Edits to a minibinder against a DUF4402 domain-containing protein

The target is a DUF4402 domain-containing protein from an Alphaproteobacteria bacterium.

Target sequence: MRKYFLLSAVALLAATNVNATYQAQDELVVNAEVAYAVDLNCSALDFGKIIMKVNPTQDSTVTIFDGVDGFTGDILDVQGGNQATCDSDKMNSTIGTAEDTSVVLSHESTADKLSATITQTYDNWFGGTLTIPAGSPSGKYTGTTTVTVTFE

Starting binder sequence: GEYKPKKVSKNQAFTAEDIEKHKEILKELRKSVKKLLEGKYKKGDIIYVNIKDYKVSDKMSNFLYRVLQFVKEKYNLKSLEYDEEKEEFKLIVN

A model of the two together, with the target as the first chain:
């Protein structure tokens, strides 16, 4: 009698669980950061006039940190050159930060291109490194990019 | 003392390592300039910029000197001095 009574009770409990719905909850952390660029008025970054060896055989570079500060590869000389400066009222009261960026410079009349990295050298000064592949045609190369300065 | 610009050739370029070291030095300088703008320095206090452990090239050392001359002028600091043995710049607050 006792054994059959317990089996009946177990069967009843199993039947009562058939339609149960289960819920699970946890907190989902959600983060966002909104940052605003300030108005910047930038002068041009100018790598200058680059005088190449005849028949270059390697990539060449020009680096600007204050003026023409160095060159490598098949370059004979660099004439002129100047870093960019960016002005903003915010930079007069604090120092912003900018990550490196890259820019493509297009030749004035061919499909040839150069590449440069743009680096914040201090505060509102921007320089960089220009790379000139072997065989790049002579002429003017120009490009534009966006500089983003973050203030905290 | 007075920083004496080091002799460098025009063919000597900044390395990628110099550029990264410069960014690290600039990060520390920003902290000091922030404290200056917040009024946390007194007259005669010294902002130290030590470059010895970064092992920057001579060309980068000369550039850092020009940056610090600009900082001195922009924030009207009293003087810029250099300790050659420590490889350490000192900006003295006005």
């Amino acid at each position: 009698m006792r054994k059959y009574f317990l089996l009946s009770a177990v069967a009843l409990l199993a039947a009562t669980n058939v339609n149960a719905t289960y819920q699970a909850q946890d907190e989902l952390v959600v983060n966002a950061e909104v940052a605003y660029a300030v108005d910047l008025n930038c002068s041009a970054l100018d790598f200058g006039k680059i005088i190449m060896k005849v028949n270059p055989t390697q990539d060449s570079t020009v680096t600007i940190f204050d003026g023409v500060d160095g060159f490598t590869g098949d370059i004979l000389d660099v004439q002129g050159g100047n870093q960019a400066t960016c002005d903003s009222d915010k930079m007069n009261s604090t120092i912003g930060t900018a990550e490196d960026t890259s820019v493509v410079l297009s030749h004035e009349s061919t499909a040839d291109k150069l590449s440069a990295t743009i680096t914040q050298t201090y505060d509102n000064w921007f320089g960089g490194t220009l790379t000139i592949p072997a065989g790049s045609p002579s002429g003017k190369y120009t490009g534009t990019t966006t500089v983003t300065v973050t203030f905290e | 003392g007075e920083y004496k610009p080091k002799k460098v050739s025009k063919n000597q370029a900044f390395t990628a390592e110099d550029i990264e070291k410069h960014k690290e030095i600039l990060k520390e300088l920003r902290k000091s300039v922030k404290k200056l703008l917040e009024g946390k320095y007194k007259k005669g206090d010294i902002i130290y910029v030590n470059i010895k452990d970064y092992k920057v090239s001579d060309k980068m050392s000369n550039f850092l000197y020009r940056v610090l001359q600009f900082v001195k002028e922009k924030y009207n600091l009293k003087s810029l001095e250099y300790d050659e043995e420590k490889e350490e710049f000192k900006l003295i607050v006005n």

All structures and binding effects described here were computed, and none was measured.

1. F63E decreased predicted affinity. Phe63, on the binder's second helix, had rested against the target's Phe65, Asp66, Thr121 and Trp125, while the glutamate version could not be placed reliably. A negative charge probably suited neither the aromatic rings nor the neighboring aspartate. The starting design remained the current lead.

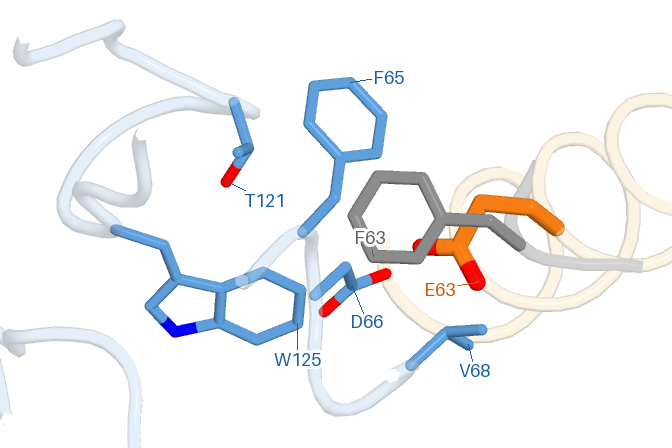
F63E near target Phe65, Asp66, Thr121 and Trp125, with the old side chain gray, the new one orange and target residues blue. Throughout, dashed lines are the polar contacts of just the one model drawn; the discussion ignores those that don't recur across predictions.

2. With I19M+R30F+L37G, predicted affinity fell. These first-helix positions had met the target at Phe65 (Ile19), around Ile95 and Gln120 (Arg30), and at Ser93 and Thr94 (Leu37). Glycine removes a side chain and tends to loosen helices, but with no dependable model of the complex, the cause stayed open. The candidate was dropped.

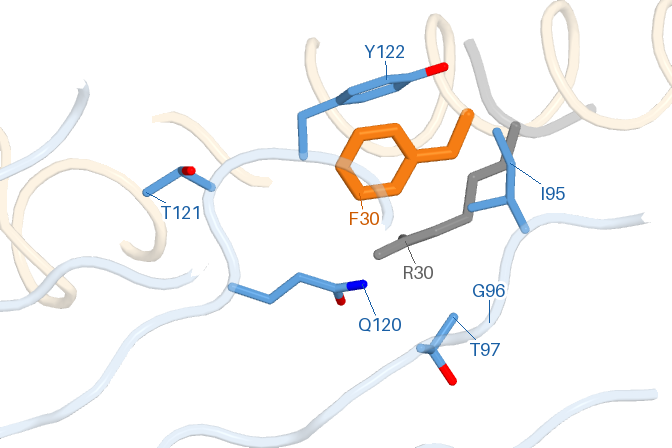
R30F laid onto the earlier design's pose, beside target Ile95, Thr97 and Gln120.

3. R30T left predicted affinity about the same. The binder's arginine had lain along target Ile95 and Thr97 and hydrogen-bonded to Gln120 and the Gly96 backbone. Threonine kept only the Ile95 contact, which suggested that the long polar reach was dispensable. The edit was not carried forward.

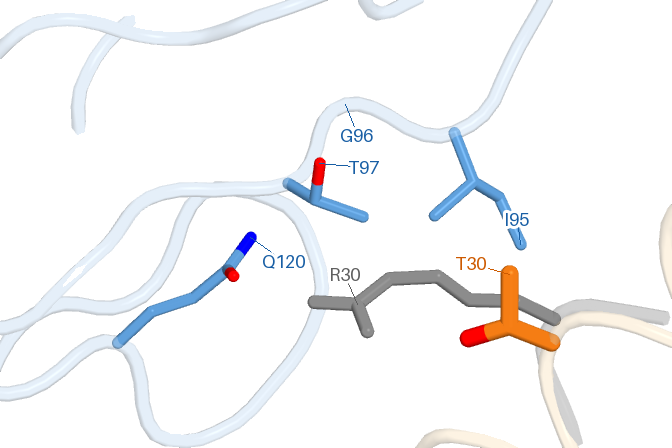
R30T with target Ile95, Gly96, Thr97 and Gln120.

4. Predicted affinity decreased for F14V+R30E+K59N, which was discarded. The binder's loop residue Phe14 had covered target Thr63, Phe65 and Asp69, and its Lys59 had bonded to the Asp69 backbone. Shortening both may have weakened that patch, while the charge reversal at binder position 30 added another possible cause. The new binding mode was too uncertain to tell.

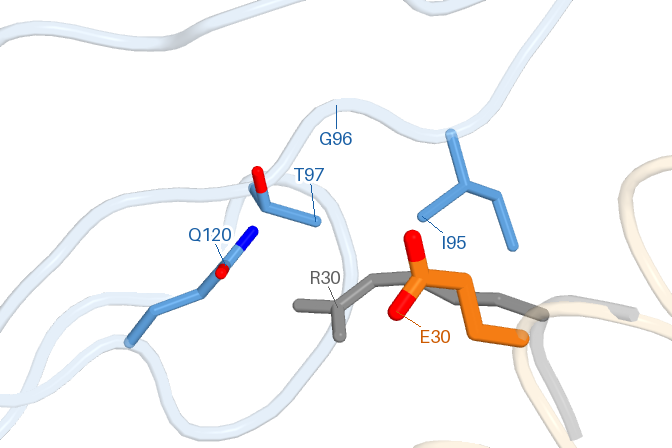
R30E overlaid on the earlier design's pose, near target Ile95, Gly96, Thr97 and Gln120.

5. A13I+H22R+R66S also lowered predicted affinity and was set aside. In the current lead, Ala13 touched target Gly70, His22 met target Phe65 and the Thr121 backbone, and Arg66 formed a salt bridge with target Asp66. Serine could not supply that charge pair, and the larger replacements might have crowded their sites, though no trustworthy placement emerged to check this.

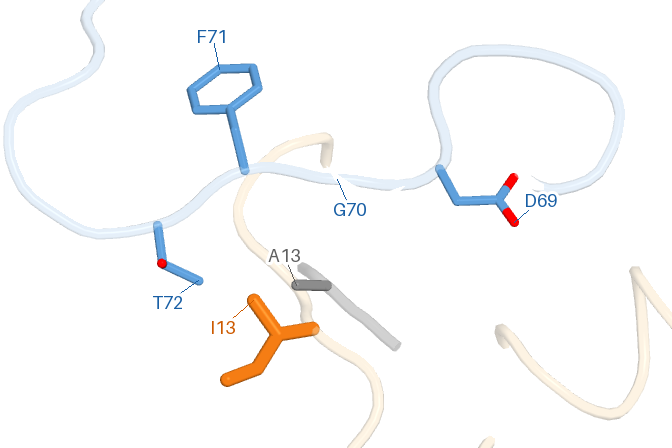
A13I beside target Asp69, Gly70, Phe71 and Thr72.

6. K10R+F14L+V33I brought a large decrease in predicted affinity and was rejected. The binder's Lys10 had only grazed target Gly70, Phe14 had covered the patch around target Phe65, and Val33 had touched target Ile95. All the swaps were chemically conservative, yet the complex could no longer be modelled with confidence. Losing the ring at position 14 was one plausible, unisolated cause.

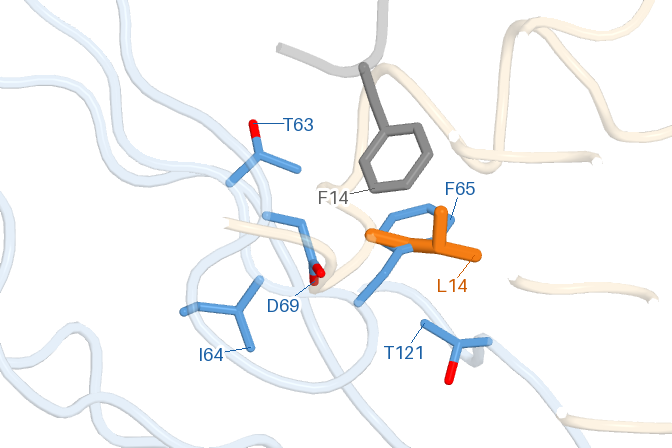
F14L superimposed on the earlier design's pose, with target Thr63, Phe65 and Asp69.

7. For N11V+K74H+Y75V, predicted affinity went down, so the current lead stood. Binder Asn11 had touched target Phe71, and binder Tyr75 had only brushed the target. Binder Lys74 had paired with target Asp123 and bonded to the Met91 backbone. Shorter, mostly neutral histidine would be a weak substitute there, but the candidate's own contacts were unresolved.

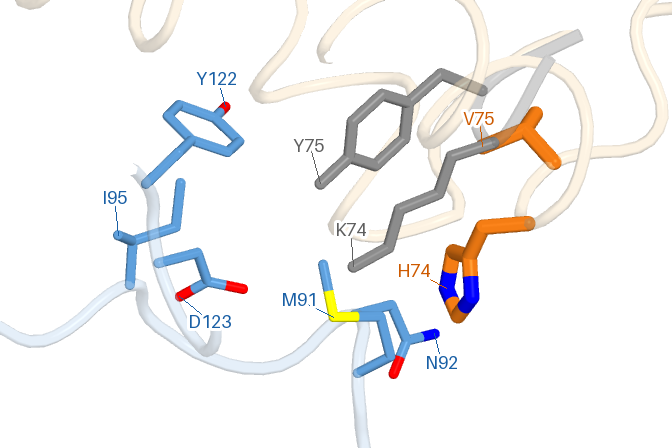
K74H and Y75V near target Met91, Ile95, Tyr122 and Asp123.

8. L29F made no appreciable difference to predicted affinity. Leucine and phenylalanine at this first-helix position both leaned on target Tyr122, and the ring found no additional partner. The site apparently accepted extra bulk without rewarding it, and Leu29 stayed.

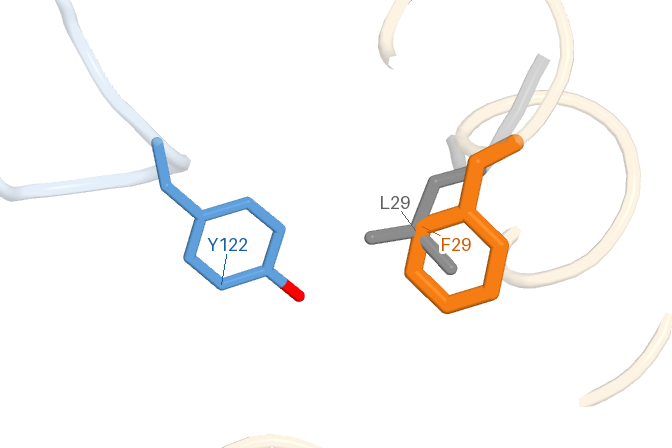
L29F next to target Tyr122.

9. I19S+R30W+F70Y decreased predicted affinity and was not kept. Serine removed the hydrophobic side chain that had met target Phe65, and tryptophan put a rigid ring system by target Ile95. Tyrosine added a hydroxyl where binder Phe70 had contacted target Tyr122 and Trp125. Any of these could have mattered, and the placement was too doubtful to distinguish them.

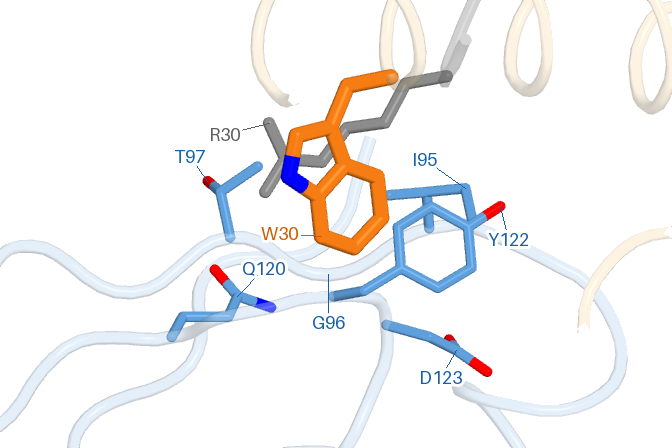
R30W among target Ile95, Thr97, Gln120 and Tyr122.

10. Predicted affinity dropped with H22Q+L29M+K74Y, leaving the starting design as the current lead. The edits altered binder contacts with target Phe65 and Thr121 (His22) and Tyr122 (Leu29), and removed the positive charge facing target Asp123 (Lys74). Both candidates lacking Lys74 had now lost ground, but each carried other edits and neither gave a reliable complex.

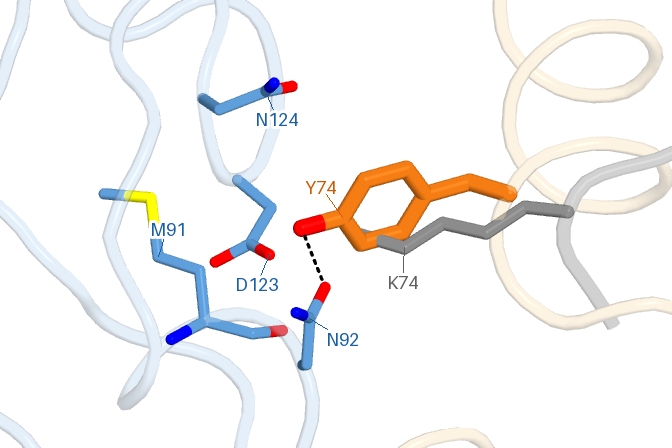
K74Y near target Met91, Asn92, Asp123 and Asn124.

11. V33L increased predicted affinity. On the binder's first helix, valine had touched target Ile95, whereas the longer leucine reached target Tyr122. Binder Arg30 and Leu37 gained hydrogen bonds to the target's Ile95 backbone and Ser93, respectively, while those to target Gln120 and Met91 disappeared. Leucine's reach and greater helix preference may both have helped. This candidate became the current lead.

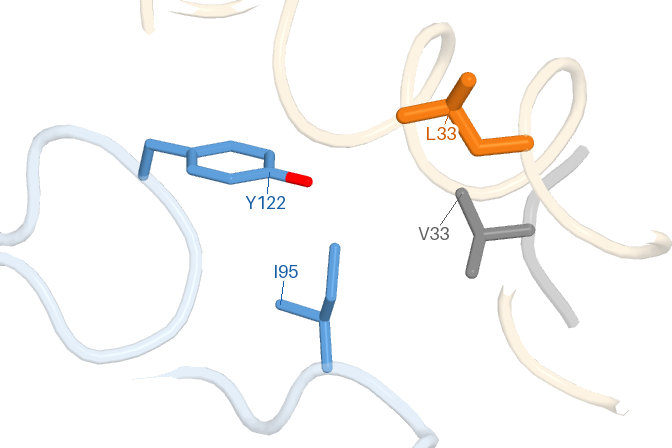
V33L with target Ile95 and Tyr122.

12. V71R decreased predicted affinity. Valine on the binder's second helix had sat against target Tyr122. Arginine instead formed a salt bridge with target Asp123 and a hydrogen bond to Asn124, but the binder shifted and its Phe63 lost contact with target Thr121. The new polar bonds apparently did not repay the disturbed packing, so Val71 was retained.

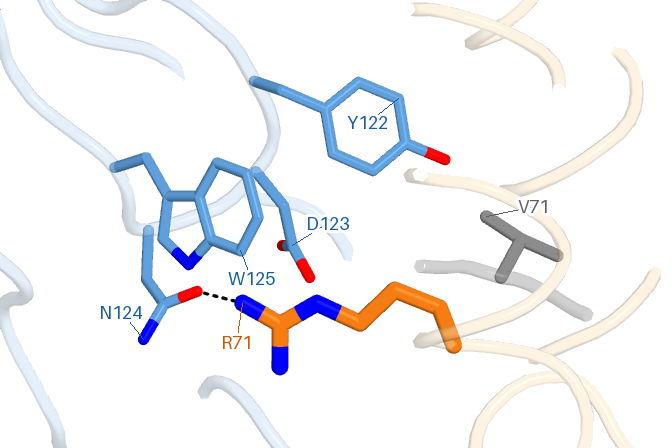
V71R near target Tyr122, Asp123, Asn124 and Trp125.

13. L29A+L33V+V67L cut predicted affinity sharply and was discarded. Binder Ala29 lost leucine's already faint touch on target Tyr122, and Val33 withdrew from that ring to Ile95. Binder Leu67 kept target Tyr122 but lost valine's contact with Trp125. Undoing the favorable V33L edit probably contributed, along with generally thinner coverage of these aromatics.

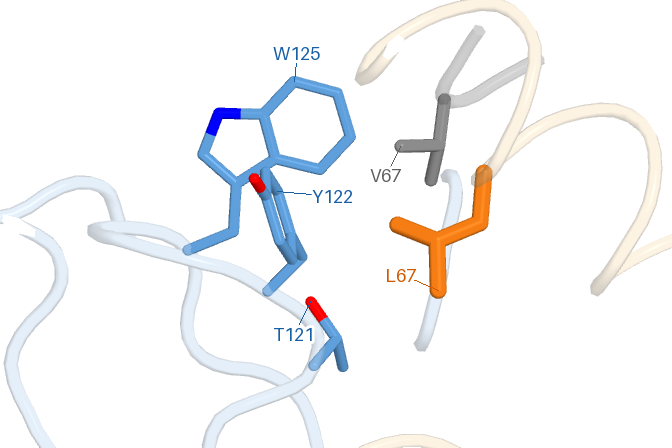
V67L beside target Thr121, Tyr122 and Trp125.

14. With H22Y, predicted affinity decreased. Like the binder's histidine, tyrosine touched target Phe65 and Thr121 and bonded to the Thr121 backbone, so the local contacts did not explain the result. Elsewhere, binder Phe63 lost target Thr121 and the hydrogen bonds gained with V33L vanished, perhaps because the larger ring nudged the helices. His22 stayed.

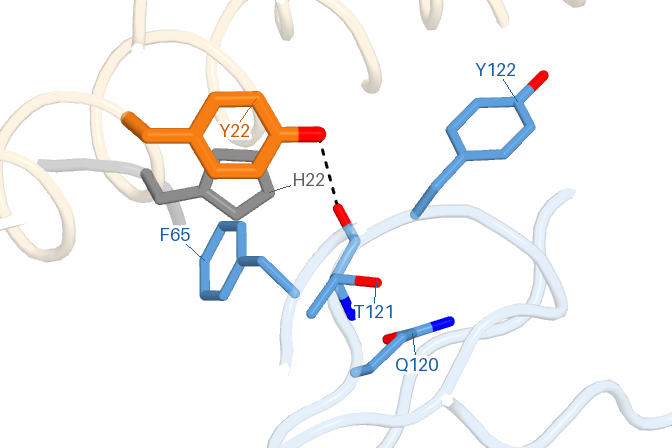
H22Y with target Phe65, Gln120, Thr121 and Tyr122.

15. N11R+Q12N+L33E produced a large increase in predicted affinity. In the binder's loop, Arg11 rested against target Phe71, which asparagine had only skimmed in the current lead, while position 12 remained marginal. Binder Glu33 touched both target Ile95 and Tyr122 and hydrogen-bonded to the tyrosine, where leucine had offered only nonpolar contact with Tyr122. Binder Arg30 also regained target Gln120.

Arginine and glutamate both have carbon stems that can lie against hydrophobic groups while leaving a polar tip available, which may explain their fit. No edit was tested separately, so the credit belonged to the set, which was carried forward as the current lead.

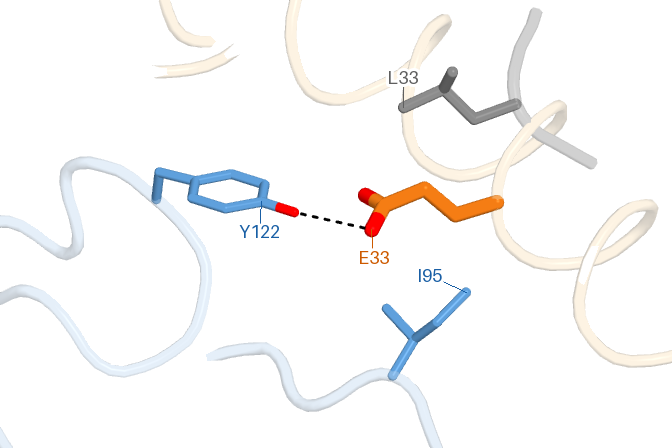
L33E with target Ile95 and Tyr122, the old binder laid onto the new pose.

16. R66P lowered predicted affinity. The binder's arginine had lain against target Asp66 and formed a salt bridge with it, whereas proline only brushed Asp66 and Trp125. Proline also lacks the backbone NH that a helix needs, so lost charge and helix strain were both plausible causes. The edit was rejected.

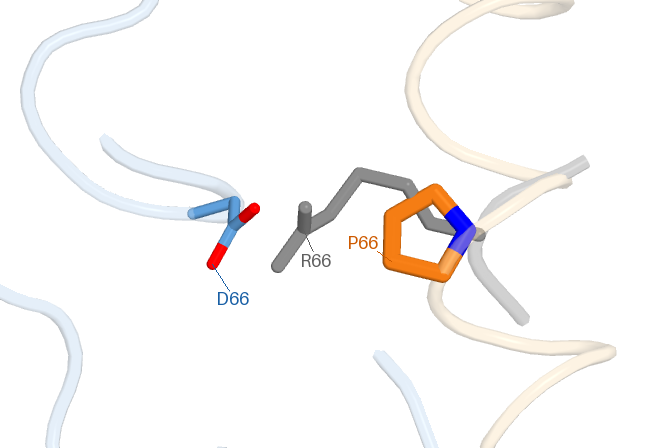
R66P opposite target Asp66.

17. Predicted affinity fell steeply with N12D+K23E+K59L, and the current lead held. Binder Glu23 lost lysine's salt bridge to target Asp100, Leu59 could not bond to the target's Asp69 backbone, and Asp12 stayed peripheral. The binder's loop also lost contacts with target Phe71 and Thr63. Every edit made the binder more negative against an acidic surface, a likely shared cause.

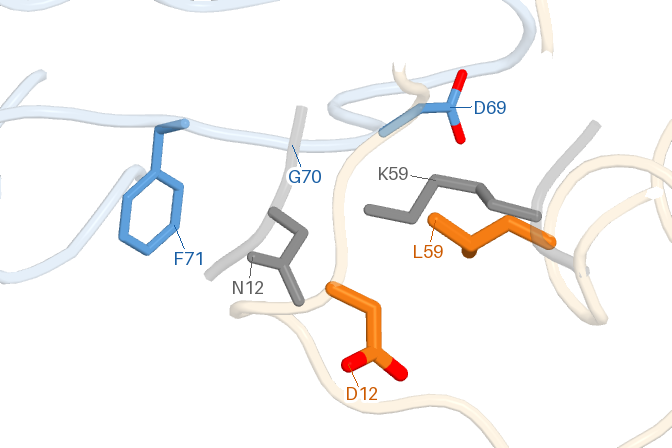
K59L and N12D near target Asp69, Gly70 and Phe71.

18. L37F decreased predicted affinity. The binder's leucine had fitted against target Ser93, Thr94 and Ile95, but phenylalanine no longer met Ile95. The flat ring seemed a poorer match for this loop, and a new salt bridge from binder Arg66 to target Asp69 did not make up the difference. Leu37 was kept.

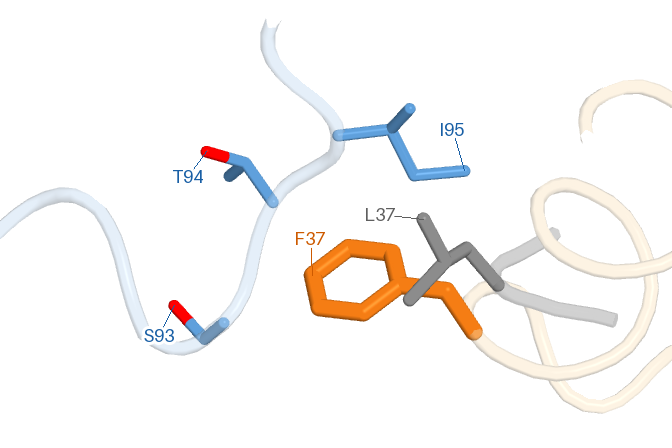
L37F against target Ser93, Thr94 and Ile95.

The best design overall was candidate 15, which differed from the start by N11R+Q12N+V33E. Its predicted affinity was much higher, and its interface was modelled with confidence.

Final binder sequence: GEYKPKKVSKRNAFTAEDIEKHKEILKELRKSEKKLLEGKYKKGDIIYVNIKDYKVSDKMSNFLYRVLQFVKEKYNLKSLEYDEEKEEFKLIVN

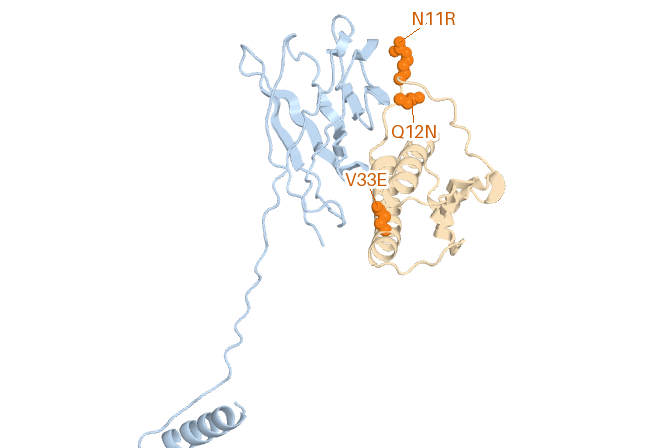
The whole final complex, with the target pale blue, the binder pale orange and side chains that differ from the start shown as orange spheres.

The predictions favored hydrophobic coverage of the target's exposed aromatics. Binder Phe14, Ile19 and Phe63 covered target Phe65, while binder Leu26, Val67, Phe70 and Val71 surrounded target Tyr122, with Phe63 and Phe70 also meeting Trp125. Single edits supported keeping Phe63, Val71, His22 and Leu37 over the replacements tried. Binder position 33 did better with side chains long enough to reach target Tyr122, and the best design combined glutamate there with Arg11 against target Phe71. Binder positions 29 and 30 tolerated phenylalanine and threonine, respectively, without gain.

Around that core, the models favored positive binder residues facing target acids: Lys23 with Asp100, Lys34 with Glu152, Arg66 with Asp66 and Lys74 with Asp123, plus Lys59 at the Asp69 backbone. That evidence came mostly from contacts and combined edits. The predictions argued against charges at binder positions 63 and 71, larger rings at 22 and 37, proline in the second helix, and trading away the lysines that faced the target's acidic residues.